Redesigning a minibinder for a STAS-like domain

The target is a STAS-like domain-containing protein from Bacillales.

Target sequence: MVITVSVLDYVDSCYSNDDGAVVFEIIDSLLNKKNKVIVSFEGINSITSSFTNTAFVELIKKYDMDFVKQNLSFVKSNKAINQMIKSRFDFFSNNLQCV

Starting binder sequence: ERERLTAAERRAYIRAFRRFVRAVARSGKNSPEFLRAFARFYRSVMPIFPDHPEFRRSFDALYESIKKRKRSSREERREFLRLAARLVALVLLQ

The two are predicted to dock like this:
């Protein structure tokens, strides 16, 4: 199935590691049960690196990049949010390849 | 066994979960406040998922451990959130 997770249904903001951990656990449980996930940022203007690393980069560590790109997508985003996600994904990928 | 949740039941669960997340953020290391927030959440969700003994056993074990010590760690509070978030995933799949 394809399941939409609207972030503001579960957390007040996309600021802290704790915010990211809540979102991570919901997405992880859905992916583990063979679902595709759409993350909606409706009502959110910005996200931090702390949130992004905890919610999304940790998924890449668990499932790898190709799986995440095929099974996780983002909607109701903006330029700042997209840039933060891309930045943290690129940073993780580049540092892994140096190992 | 319930086949599906109604839309109203699903919304009520998500609302109770968000309330619990907010209360955890406010409680810090305050075990009485945290335990009250968890008890409220647990009572709200168990009528919806009466036959989830693995989650019930895990919640009860963590609850009794913290109640006995009168103190919770960050790791224990994170584990409660992790278990509650897994139930959210079940709600979304109903």
């Amino acid at each position: 199935m394809v399941i939409t997770v609207s972030v503001l249904d579960y957390v007040d903001s996309c600021y802290s590691n704790d915010d990211g951990a809540v979102v991570f656990e919901i997405i992880d449980s859905l992916l583990n049960k063979k679902n595709k996930v759409i993350v909606s940022f409706e009502g959110i203007n910005s996200i931090t690196s702390s949130f992004t690393n905890t919610a999304f980069v940790e998924l890449i560590k668990k499932y790898d990049m190709d799986f995440v790109k095929q099974n996780l997508s983002f909607v109701k985003s903006n330029k700042a949010i997209n840039q933060m996600i891309k930045s943290r994904f690129d940073f993780f990928s580049n540092n892994l390849q140096c190992v | 066994e319930r086949e599906r949740l109604t839309a109203a039941e699903r919304r009520a669960y998500i609302r109770a979960f968000r309330r619990f997340v907010r209360a955890v953020a406010r409680s810090g290391k305050n075990s009485p406040e945290f335990l009250r927030a968890f008890a409220r959440f647990y009572r709200s969700v168990m009528p919806i998922f009466p036959d989830h003994p693995e989650f019930r056993r895990s919640f009860d074990a963590l609850y009794e451990s913290i109640k006995k010590r009168k103190r919770s760690s960050r790791e224990e509070r994170r584990e409660f959130l992790r278990l509650a978030a897994r139930l959210v995933a079940l709600v979304l799949l109903q």

None of these binders has been made or tested, so all structures and effects on binding are predictions.

What happens when the binder takes the change A85K? In the starting design, our first reference, A85 sits in the fourth helix and rests against the target's E25. The modelled interaction gets much weaker, and no reliable complex emerges. Lysine beside glutamate sounds attractive, but a long side chain probably cannot fit where alanine lets the two helices lie close.

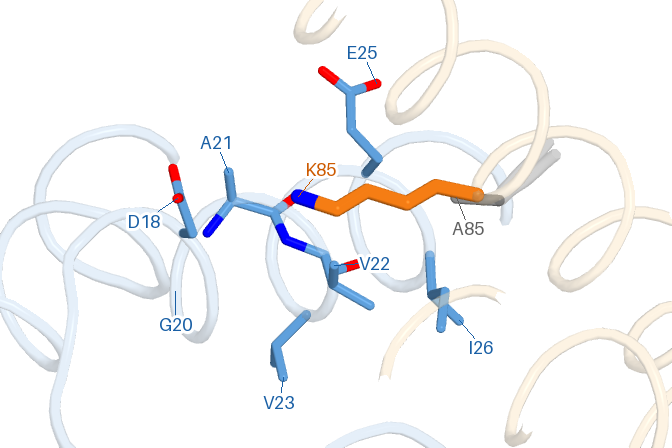
A85K laid onto the reference pose near the target's V22, E25 and I26, with the old side chain gray, the new one orange and target residues blue. Throughout, dashed lines are the polar contacts of just the one model drawn; some don't hold up in repeat predictions, and the text doesn't count them.

How does V21L fare? The binder's V21, in the first helix, touches the target's V22. Predicted affinity falls. Leucine keeps that contact and reaches the target's V11, but over in the fourth helix A89 loses the target's S29 and L92 loses I3. Although a few contacts form elsewhere, the extra bulk may shift the binder out of its seat.

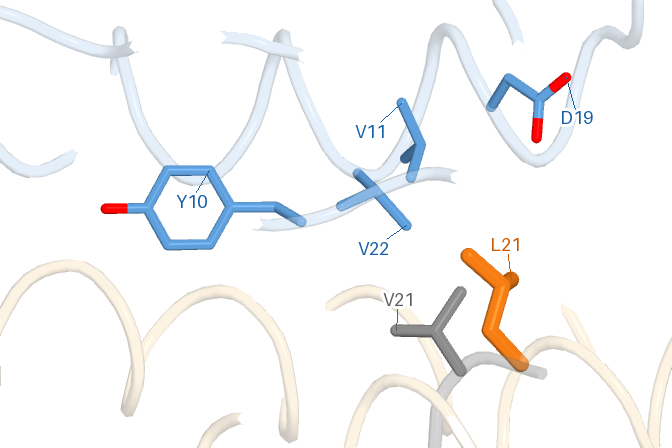
V21L with the target's Y10, V11, D19 and V22.

What about P32R, in the binder's second helix? This proline has no lasting contact with the target. Predicted binding is essentially unchanged, and the reference stays. Arginine makes no lasting contact either, and a new salt bridge from the binder's R78 to the target's D18 brings no evident benefit.

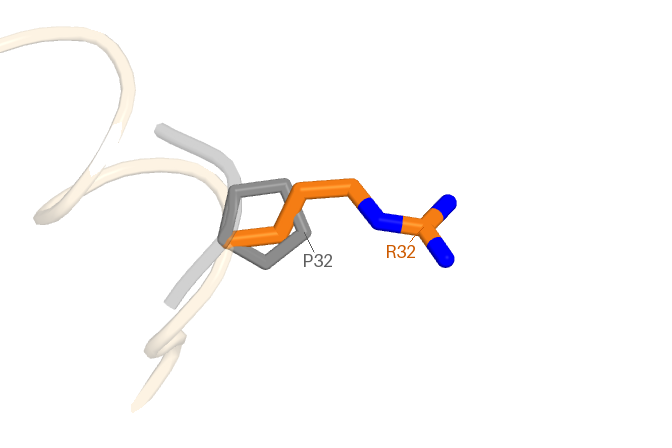
P32R, with no target residue close enough to draw.

What follows from making R18E and R22E together? Both arginines, in the first helix, form salt bridges with the target's D12. R18 also lies against the target's D9 and Y10 and hydrogen bonds to the backbone of L8. The predicted effect is strongly negative, with no dependable binding pose. Two glutamates would likely be repelled by this acidic patch, though their separate contributions are unknown.

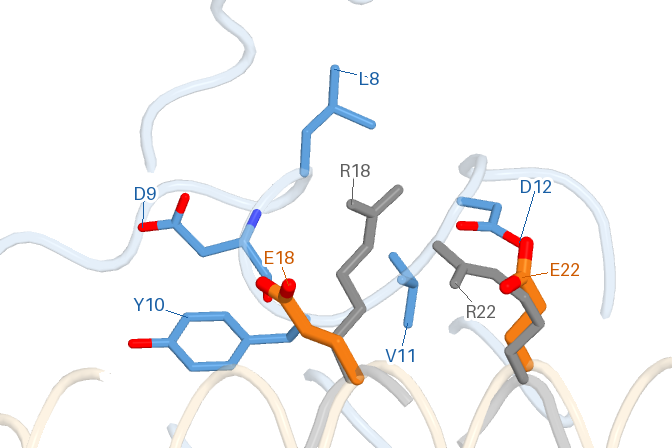
R18E and R22E laid onto the reference pose beside the target's L8, D9, Y10 and D12.

How does the binder respond to V21P with A89E? V21 meets the target's V22, while A89, in the fourth helix, sits against its S29 and L30. The variant is predicted to bind far more weakly. Proline still touches V22 and glutamate keeps only L30, while the binder's I14 lets go of the target's D9 and Y10. Proline may distort the first helix, and glutamate puts a charge against a hydrophobic residue, so either could be responsible.

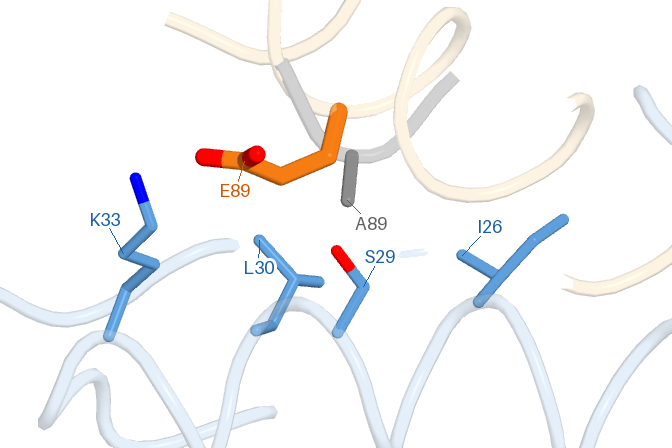
A89E among the target's I26, S29, L30 and K33.

What does R82N do? From the fourth helix, the binder's R82 lies along the target's E25 and forms a salt bridge with it. Predicted affinity falls sharply. Asparagine still touches E25, but the bridge is gone. A short, neutral side chain seems a poor replacement for a long, positive one beside this glutamate.

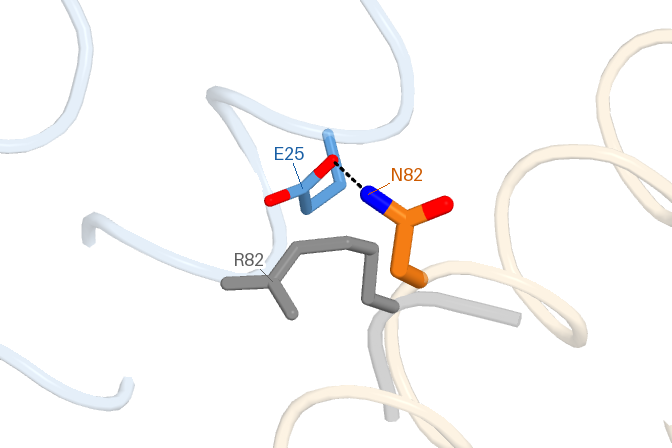
R82N next to the target's E25.

What if A85K is paired with L93F? A85 rests on the target's E25, and L93, at the end of the fourth helix, touches its I3, L30 and K33. The modelled interaction gets much weaker, and the binder has no convincing placement. A85K did the same alone, so we learn little about phenylalanine beyond its failure to compensate.

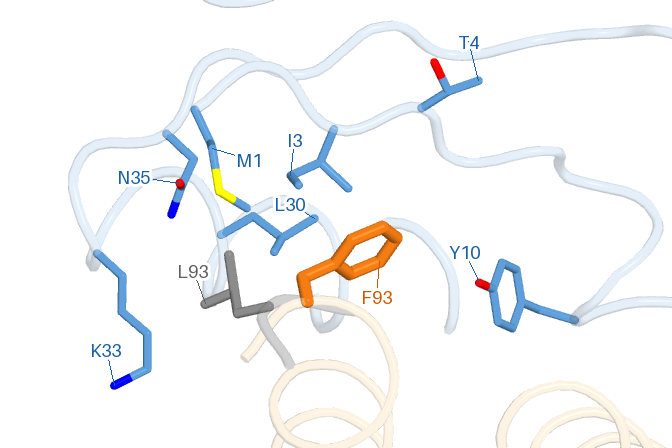
L93F laid onto the reference pose near the target's I3, L30, K33 and N35.

And L92Y? The binder's L92, late in the fourth helix, leans on I3 in a strand of the target. The predicted effect is strongly negative, leaving the pose uncertain. Tyrosine brings a rigid ring and a polar hydroxyl, which may be too much for a hydrophobic spot that accommodates leucine.

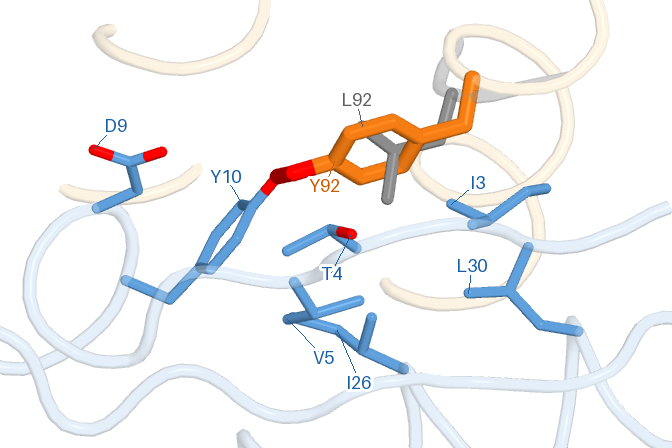
L92Y with the target's I3, V5, Y10, I26 and L30.

How does A85Y compare with the reference? This replaces the alanine facing the target's E25 with an aromatic side chain. The variant is predicted to bind much more weakly, and no trustworthy complex forms. Lysine and tyrosine differ greatly in chemistry, so the bulk they share is the likeliest problem.

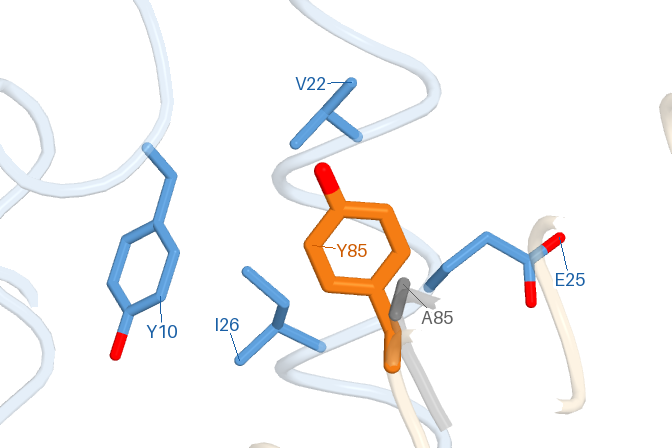
A85Y with the target's Y10, V22, E25 and I26.

What comes of R10K? The binder's R10 lies in the first helix and makes no persistent contact with the target. Predicted affinity rises, and this variant becomes the reference. Lysine keeps the positive charge and has no persistent contact either, so the contacts do not explain the gain.

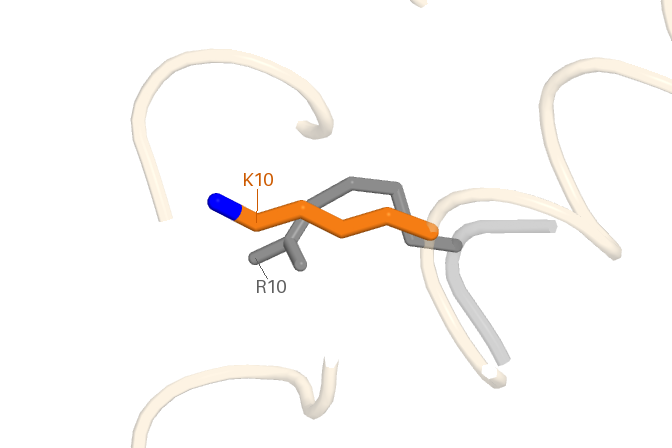
R10K, with no target residue within drawing range.

With K10 in place, what does F80M do? The binder's F80 belongs to the fourth helix but has no regular partner on the target. The modelled interaction stays about as strong, and the change is not kept. Methionine also stays clear of the target, and either hydrophobic residue appears acceptable here.

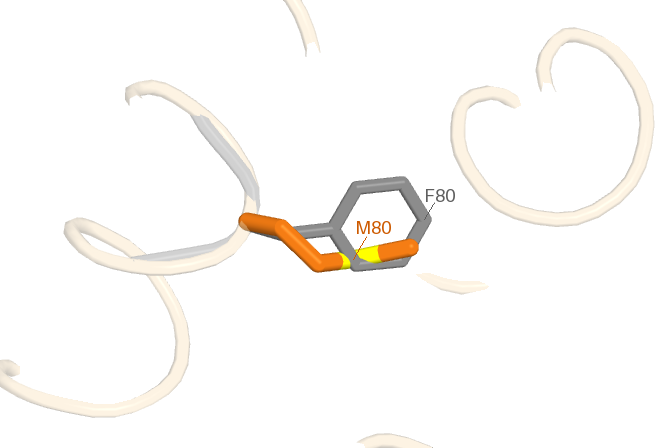
F80M, with no target residue near enough to show.

What happens with L81D and L93S? In the reference, the binder's L81 covers the target's A21, V22 and E25, while L93 touches its M1, I3, L30 and K33. The predicted effect is strongly negative. Aspartate retains only V22, serine merely grazes its neighbors, and the binder's F17, R18 and V21 each lose a contact. An acid on a hydrophobic patch beside E25 is a plausible cause, but this variant cannot separate the two changes.

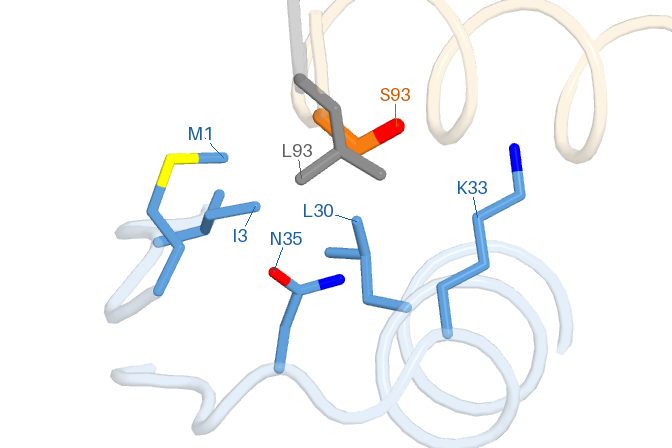
L93S near the target's M1, I3, L30, K33 and N35.

How do L83I and R86K work out? Both are in the binder's fourth helix, where L83 has no stable target contact and R86 just brushes the target's S29. Predicted affinity falls. The new residues behave much like the old ones, but the binder's V88 loses the target's I26. Isoleucine, branched close to the backbone, might disturb the helix, though neither change can be singled out.

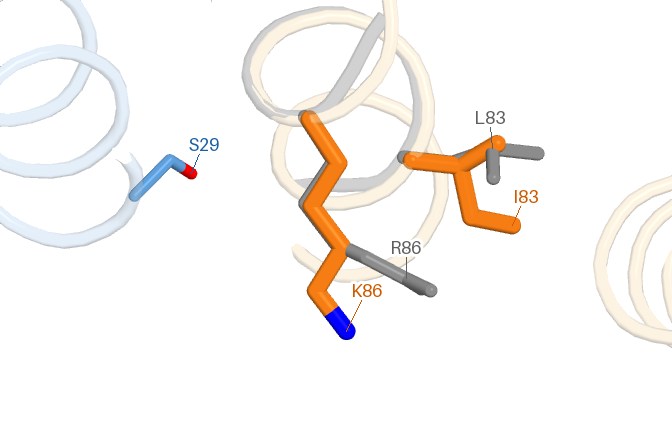
L83I and R86K, with the target's S29.

What does L92Y do in the K10 background? Here the binder's L92 touches both I3 and L30 of the target. The modelled interaction gets much weaker, as it did before. Tyrosine keeps I3 but loses L30, and the binder's V21, R78 and L81 lose contacts with the target's V22, E25 and A21, respectively. This suggests that the ring unsettles the fit well beyond its own position.

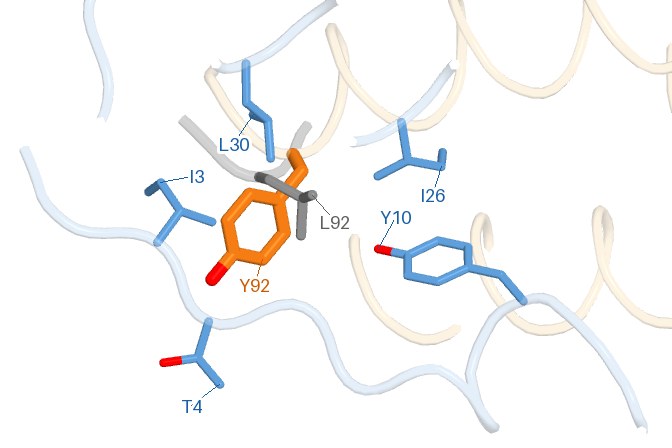
L92Y beside the target's I3, Y10, I26 and L30.

What about R82K together with L93S? The binder's R82 lies against the target's E25 and forms a salt bridge with it, and L93 touches the target's M1, I3, L30 and K33. This variant is predicted to bind more tightly and becomes the reference, carrying K10, K82 and S93.

Lysine stays against E25 without the salt bridge, serine makes only glancing contacts, and the binder's V88 loses the target's I26. These losses do not explain the gain, and neither change can claim it alone. They do suggest that length or positive charge matters more at position 82 than the bridge itself, and that L81D was the main trouble in the earlier pairing with L93S.

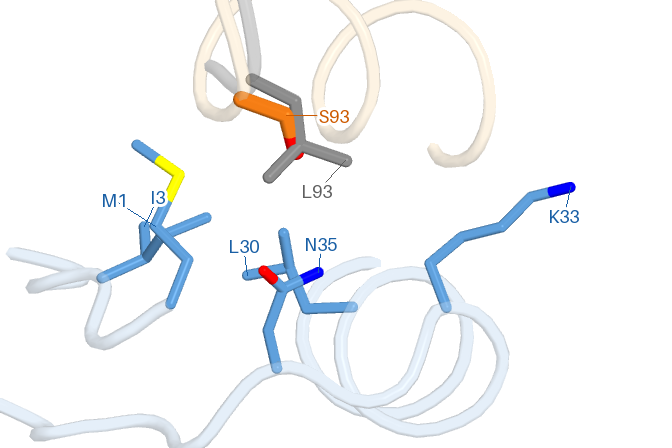
L93S with the target's M1, I3, L30, K33 and N35.

What results from K82T with A89E? The binder's K82 lies along the target's E25, and A89 sits against its S29 and L30. Predicted affinity falls steeply, with no credible pose. Threonine is short and neutral like the earlier asparagine, and glutamate again brings a charge toward L30. Both are suspects, and A89E has not been tried alone.

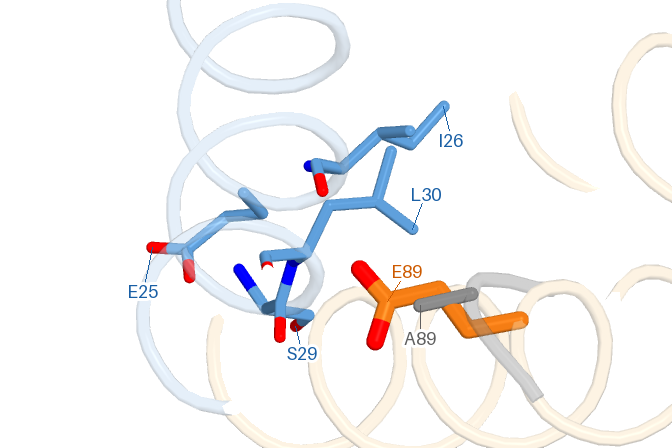
A89E laid onto the reference pose near the target's E25, I26, S29 and L30.

How does the binder take I14A and A85N? I14, in the first helix, rests on the target's D9 and Y10, while A85 now touches both its E25 and I26. The variant is predicted to bind far more weakly, and its placement is unresolved. Alanine probably gives up hydrophobic contact with Y10, while asparagine may crowd the space between the helices. Their shares of the loss are unknown.

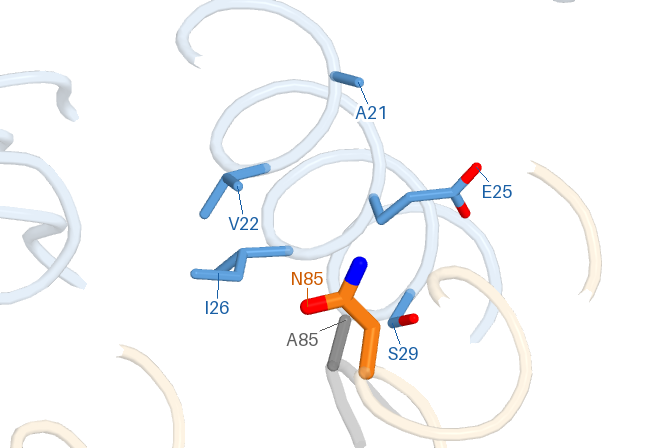
A85N laid onto the reference pose among the target's A21, V22, E25, I26 and S29.

What do A85S and S93A do together? The binder's A85 meets the target's E25 and I26, and S93 only skims its M1, I3, L30 and N35. The predicted effect is strongly negative. Alanine at 93 skims the same residues, but serine at 85 loses I26. The binder's F17 also loses I26, and R78 loses its contact and salt bridge with E25. Position 85 is the likelier cause, hinting that even a small polar group is unwelcome there, though the changes were not separated.

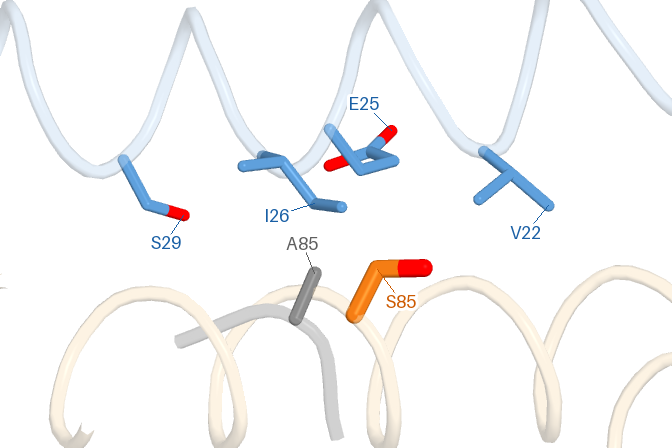
A85S with the target's V22, E25, I26 and S29.

And what about A16L? The binder's A16 is in the first helix, with no sustained target contact. The modelled interaction gets weaker, so the reference stands. Leucine finds no partner on the target, and the binder's R22 no longer lies against the target's D12. The larger residue may nudge the helix, but the contacts offer little explanation.

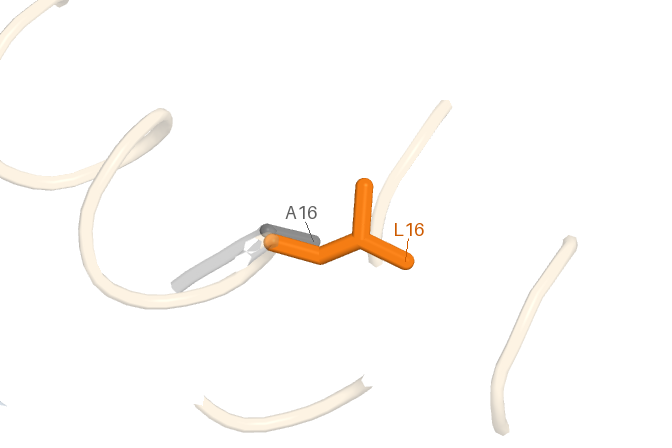
A16L, with no target residue close enough to appear.

The best design overall carries R10K, R82K and L93S. It is predicted to bind much more tightly than the starting design, and its modelled interface is a confident one.

Final binder sequence: ERERLTAAEKRAYIRAFRRFVRAVARSGKNSPEFLRAFARFYRSVMPIFPDHPEFRRSFDALYESIKKRKRSSREERREFLKLAARLVALVLSQ

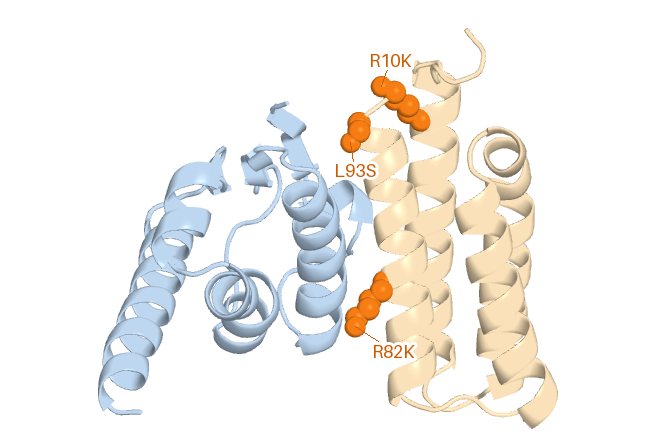
The final complex, with the target pale blue, the binder pale orange and the side chains that differ from the start as orange spheres.

The predictions favor a binder that lays its first and fourth helices closely against the target. In the first, hydrophobic I14, F17 and V21 together cover the target's Y10, V22 and I26, with valine preferred to leucine at 21. The binder's R18 and R22 suit the acidic patch at the target's D9 and D12, with R18 bonding to the backbone of L8.

In the fourth helix, long positive side chains at 78 and 82 flank the target's E25. Hydrophobic L81 covers the target's A21 and V22, V88 meets its Y10, and L92 meets its I3 and L30. Alanine is favored at 85, where every variant with a replacement is predicted to bind far more weakly, and on thinner evidence at 89. Position 93 does not seem to need a large hydrophobic residue.

The predictions argue against bulk at 85, tyrosine at 92 and short neutral residues at 82. From paired changes only, they also discourage proline at 21 and acidic residues at 18, 22, 81 and 89.